The surface this nanobody covered lies toward the C-terminal end of a bacterial glyoxalase. There, strands carrying aromatic side chains and an arginine meet a proline-containing loop and an acidic tail.

The target sequence: MGQLHHGFNYIELPSTNNAAMKQFYGAAFGWTFEDWGPTYVAIHVAGVDGGFDQESDRKPSDQGSLVILYSDDLLASEASIRSAGAEVSMPAYDFPGGRRFHFKDPSGNELAVWSAKPVMEAEG

The starting nanobody: QVQLVESGGGLVQAGGSLRLSCAASGYISSIDSMGWYRQAPGKERELVAGIILSDGVRYYADSVKGRFTISRDNAKNTVYLQMNSLKPEDTAVYYCAAWVGLSGVYSYWGQGTQVTVSS

Co-folded model of the target and the binder:
Amino acid sequence: MGQLHHGFNYIELPSTNNAAMKQFYGAAFGWTFEDWGPTYVAIHVAGVDGGFDQESDRKPSDQGSLVILYSDDLLASEASIRSAGAEVSMPAYDFPGGRRFHFKDPSGNELAVWSAKPVMEAEG
Amino acid sequence: QVQLVESGGGLVQAGGSLRLSCAASGYISSIDSMGWYRQAPGKERELVAGIILSDGVRYYADSVKGRFTISRDNAKNTVYLQMNSLKPEDTAVYYCAAWVGLSGVYSYWGQGTQVTVSS
């Protein structure tokens, strides 16, 4: 995506172990990576660039900003996260027109995944 | 700031009907959807019916399809749940909720109204 003046542009996640982070996010979501030296990993995902920073003074957190991913198939995403070894930190909940859950990555950052395709089918 | 006030709960015999009302006030133009949830003793709160305010699309849990109908009166900012053919397993506290944002981010809740269905 192009650069937007003062727009959201880059997300850095503090990391306790970049190898574990690459393994998890690659297995769970198919993210790809590029090493920028021994302590920084660039993340290549559609839409917004990012990084894992193993030297960060910022601590992984479940109380900071929440990164939310979109999924076309939330049940499959939840299964992939569990198979990749993450803890579901907030179980999936329904709302009209959607469903969402939260998880913690291997460093302890909390993220969410949501889908506009709810388990309940629309009528009308 | 949105306030939700439920009414219409009560005691009814199996096979009977009740109509729940949820009146919304405050900054209601920000609401994207509204829904009715229920929580029976010892169970988790579950969504039973919902409506998207922009296009009127309705959703129902399988356990209530054909028996419950969600509807909206835009002039009064009120959402209704018509509950027909009630069963003892429908006994629960029913909550109205309003959702802001499209990704399940922010919700307002009423205090709940008890529905008790006797056999």

Nothing was measured in a lab, so every structure and effect here was computed. Numbering runs sequentially along each chain, without an antibody scheme.

At the start, the binder's S33, L47, I52, Y59 and W99 gathered around the target's P96, and its Y37 hydrogen-bonded to the backbone of target D94. CDR2 followed the tail, while CDR3 reached the target's Y93, R100 and W114.

## Variant 1

Together, R58K, L102Y, G104V and V105Q were predicted to diminish binding. No reliable pose emerged. The binder's G104 had made backbone hydrogen bonds to the target's Y93 and R100, so a branched valine may have crowded that approach, though any of the replacements could have contributed.

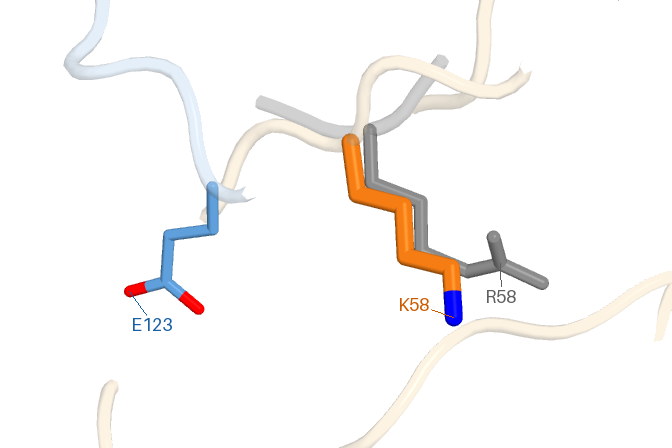
R58K near target E123, with the old side chain gray, the new one orange and the target blue, as in all the close-ups. Here and below, any dashes link polar atoms that lie close in one sampled model; the description keeps to bonds found in a majority of the models.

## Variant 2

R58K alone was predicted to be tolerated, with essentially no change. Like arginine, lysine at this CDR2 position bonded to the target's E123 backbone to backbone, a link that needs no particular side chain. That pointed to CDR3 as the likelier problem in variant 1. The starting design stayed in place.

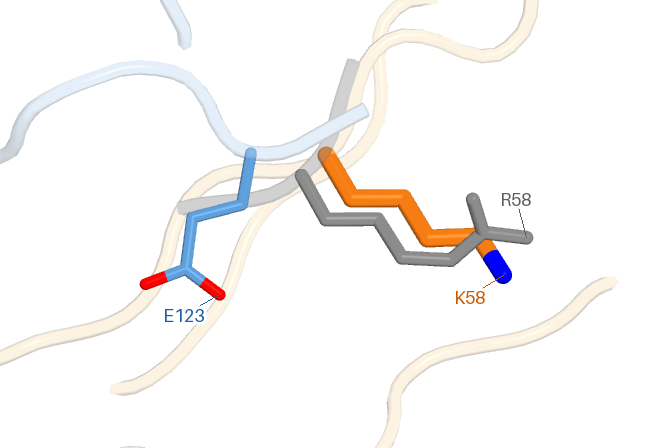
R58K beside target E123.

## Variant 3

With L102V and S103A in CDR3, predicted affinity rose. Leucine had only grazed the target's F95 and W114, whereas the shorter valine rested against W114. Alanine kept serine's backbone bond to target R100 and its contact with W114. A snugger nonpolar fit may explain the gain, even though the binder's Y59 lost touch with target G97. This became the best design so far.

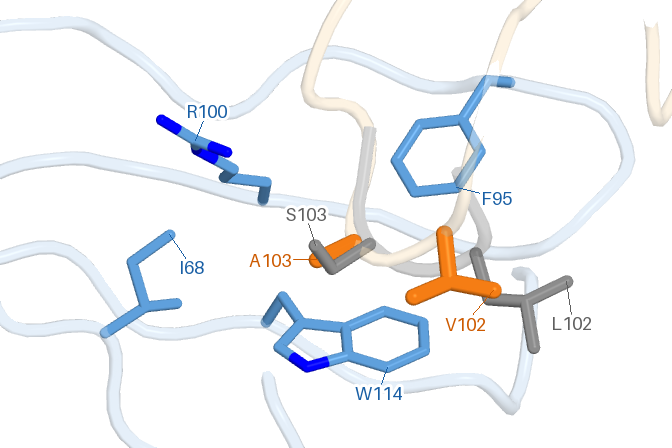
S103A and L102V with target I68, F95, R100 and W114.

## Variant 4

The pair G35P and I51E was expected to hurt badly. Both original residues, in CDR1 and CDR2, had merely brushed the target's P96, and the variant had no dependable pose. Proline removes a backbone hydrogen-bond donor and glutamate puts charge where a hydrophobic residue stood, so the nanobody's own fold may have suffered.

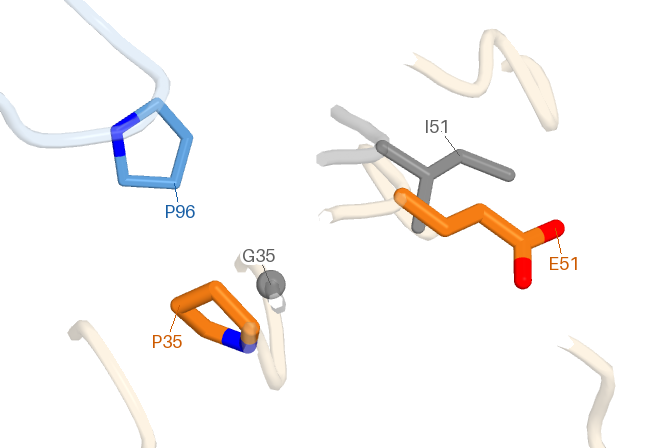
G35P and I51E near target P96.

## Variant 5

Predicted affinity was lower with S33P, I52T, Y59A and A103R, and the pose became uncertain. The binder's S33 and I52 had lain against target P96, Y59 along the tail from P118 to A122, and A103 beside R100. Losing the tyrosine ring or bringing one arginine up to another could each be costly, but their effects were not separated.

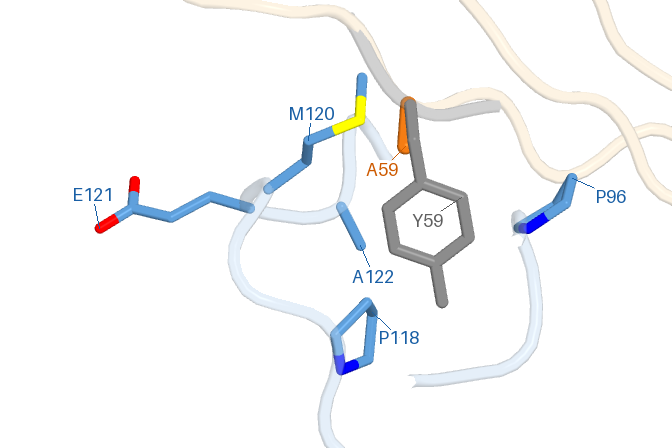
Y59A, laid onto the earlier design's pose, with target P96, P118, M120, E121 and A122.

## Variant 6

A103G with G104S was predicted to be severely damaging. These CDR3 residues had made backbone bonds to the target's R100 and Y93, respectively, and the new loop found no convincing placement. Glycine may have given up contact with target W114 and loosened the loop, while serine may have fitted poorly near Y93.

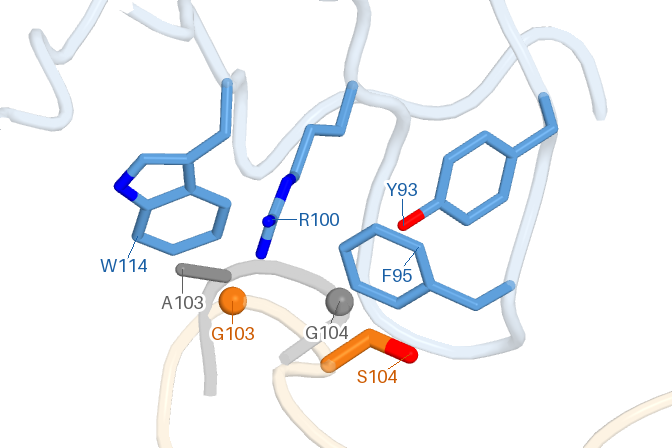
A103G and G104S with target Y93, F95, R100 and W114.

## Variant 7

Predicted affinity fell when I52V and G104M were combined, and no trustworthy pose remained. Valine shortened a binder side chain that had leaned on target P96. Methionine added considerable bulk where the binder's backbone approached target Y93. Either could account for the loss.

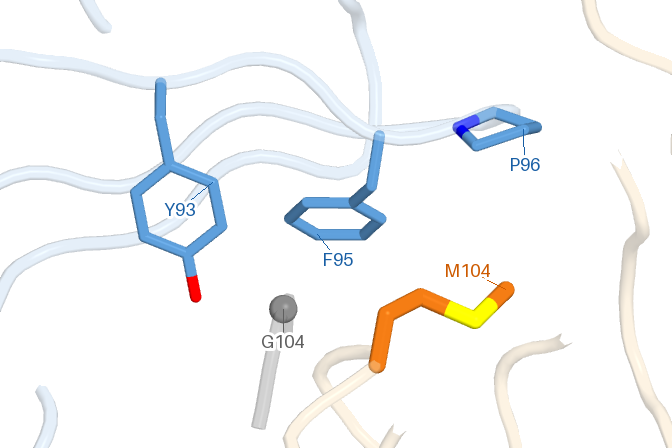
G104M with target Y93, F95 and P96.

## Variant 8

I51N, R58H, Y59W and W99K were predicted to diminish binding sharply. The complex could not be modelled with confidence. The binder's W99 had covered the target's Y93, F95 and P96, a largely nonpolar patch that probably suits lysine poorly. The larger ring at binder position 59 and the other CDR2 replacements may also have mattered.

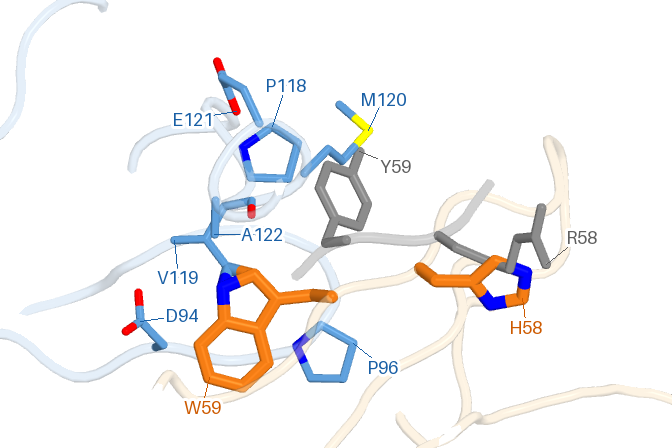
Y59W and R58H with target D94, P96 and the tail from P118 to A122.

## Variant 9

R58G together with A103T was predicted to boost binding. Glycine preserved the backbone link to target E123. Threonine retained alanine's contacts with target R100 and W114, and its hydroxyl added a hydrogen bond to R100.

The binder's framework also engaged the target's E121, through a backbone bond from Y60 and a salt bridge from K65, although the like-charged D62 came close too. Glycine's flexibility may have allowed this, but neither replacement was tested alone. Both were carried forward.

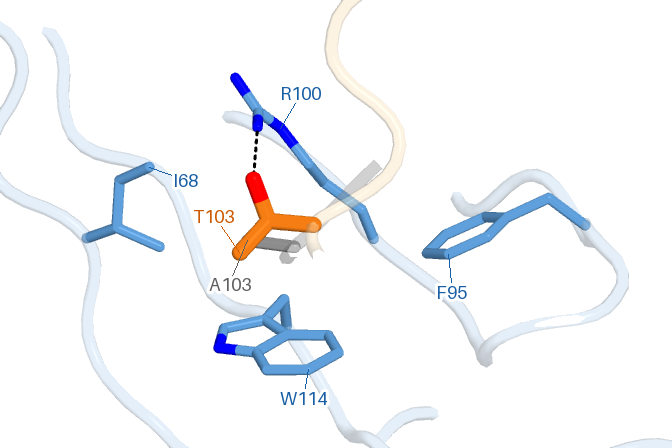
A103T with target I68, F95, R100 and W114.

## Variant 10

The combination of M34I, V57K, G104A and V105S was predicted to be advantageous. In CDR3, alanine kept the backbone bond to target Y93 and laid its methyl group against F95. Serine hydrogen-bonded to target R100, which valine had scarcely reached.

The binder's I34 remained marginal at P96, and K57 made no lasting contact. Its I52 picked up target G97, while W99 slipped off P96. The CDR3 contacts were the most plausible source of the gain, and all four replacements entered the best design so far.

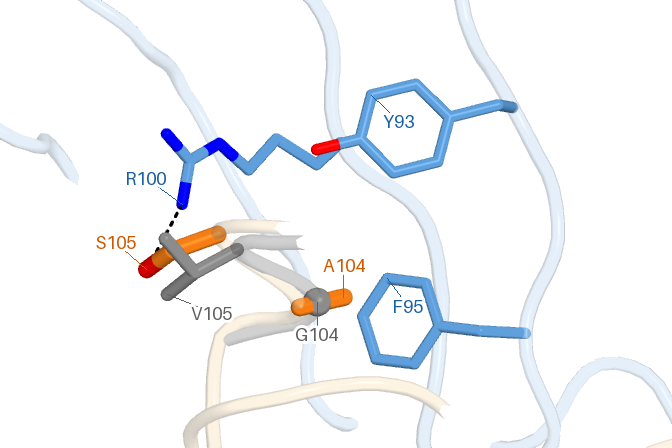
G104A and V105S with target Y93, F95 and R100.

## Variant 11

With I34R and Y59E, predicted affinity was much lower, and there was no credible pose. The binder's Y59 had lain against the target's M120, E121 and A122, so glutamate traded a broad ring for negative charge beside an acidic tail. Position 34 had hardly met the target, but arginine there may have disturbed the nanobody's core.

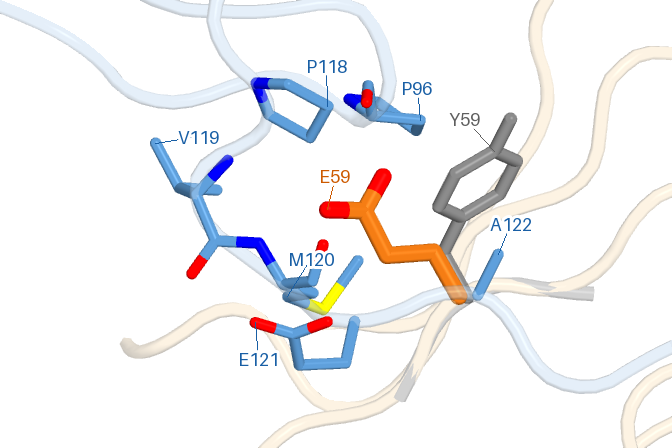
Y59E, laid onto the earlier design's pose, with target P96 and the tail from P118 to A122.

## Variant 12

L53F, in CDR2, was expected to help. Neither leucine nor phenylalanine touched the target consistently, so the contacts did not explain the improvement. The replacement was kept.

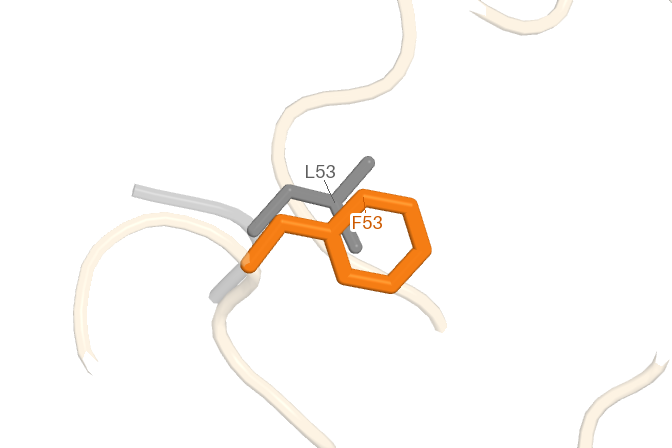
L53F, with no target residue close enough to be drawn.

## Variant 13

S33G alone made predicted affinity fall steeply. This CDR1 serine had sat against the target's P96, and without it the pose was no longer secure. Glycine probably left a gap there or made the loop too mobile.

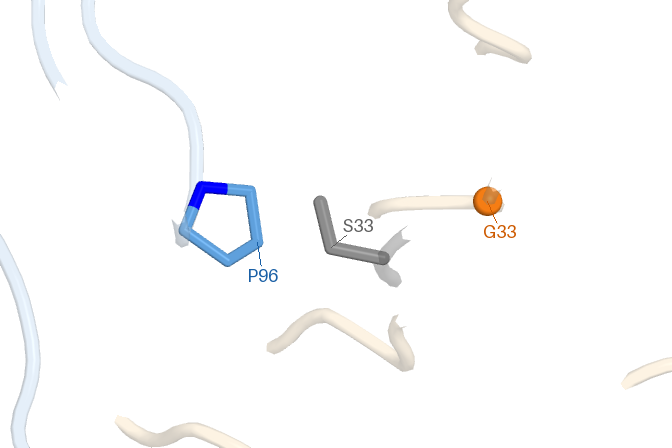
S33G beside target P96.

## Variant 14

I34M, W99F, T103S and S105A together were predicted to be highly damaging. Phenylalanine touched the target's F95 and P96 but lost tryptophan's contact with Y93. Alanine gave up the hydrogen bond from binder position 105 to target R100. Serine at 103 kept threonine's contacts, and position 34 stayed peripheral, so the losses at Y93 and R100 were the likelier causes.

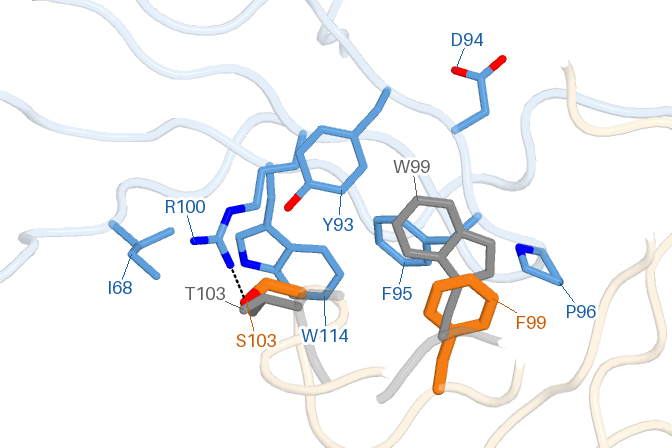
T103S and W99F with target Y93, F95, P96, R100 and W114 among the surrounding residues.

## Variant 15

On its own, W99F was predicted to diminish binding. The smaller ring again exchanged target Y93 for P96, suggesting that tryptophan's reach across Y93 and F95 was worth more. The drop was milder than in variant 14, so the other replacements there had probably added to the damage.

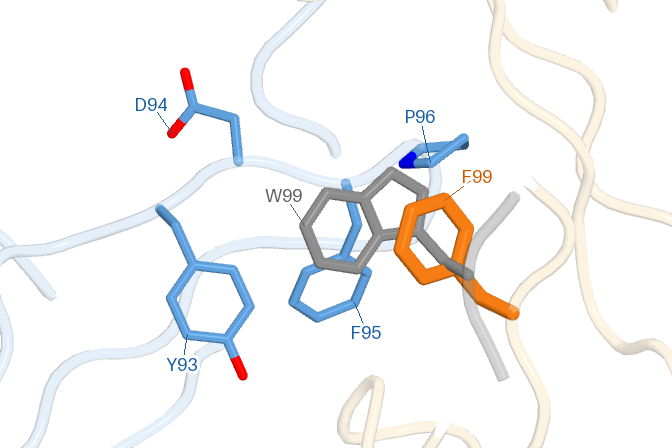
W99F with target Y93, D94, F95 and P96.

## What the target wants

The best design overall was variant 12, with predicted affinity far higher than at the start. It carried M34I, L53F, V57K, R58G, L102V, S103T, G104A and V105S.

Its sequence: QVQLVESGGGLVQAGGSLRLSCAASGYISSIDSIGWYRQAPGKERELVAGIIFSDGKGYYADSVKGRFTISRDNAKNTVYLQMNSLKPEDTAVYYCAAWVGVTASYSYWGQGTQVTVSS

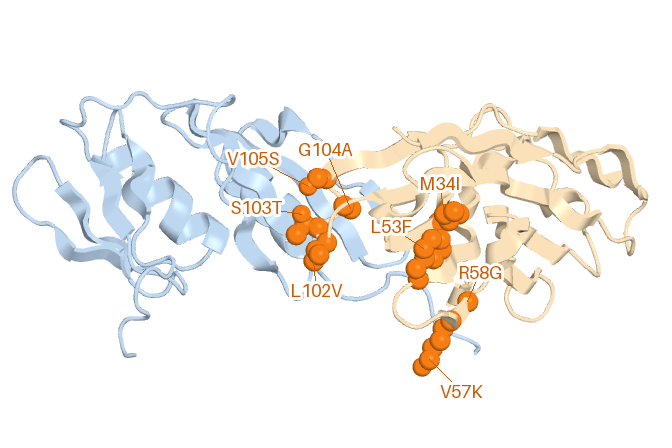
The final complex, with the target pale blue, the binder pale orange and side chains that differ from the start as orange spheres.

The predictions favored binder S33 and I52 against target P96, and tryptophan at binder position 99 across Y93 and F95. Single replacements supported S33 and W99 directly, along with the unexplained F53. Framework Y37 and L47 also held this region but were never varied.

Further along CDR3, the favored side chains were compact, though they were only tested in groups: valine at 102 against target W114, hydroxyls at 103 and 105 for R100, and alanine at 104 against F95. Along the target's tail, the preferred design used Y59 for packing, the backbones of G58 and Y60 for hydrogen bonds, and K65 to pair with E121.

The predictions argued against glycine at binder position 33 and a smaller ring at 99. More tentatively, since these came in combinations, they disfavored anything larger than alanine at 104, glycine or arginine at 103, replacing Y59, proline at 33 or 35, and charge at 34, 51 or 99.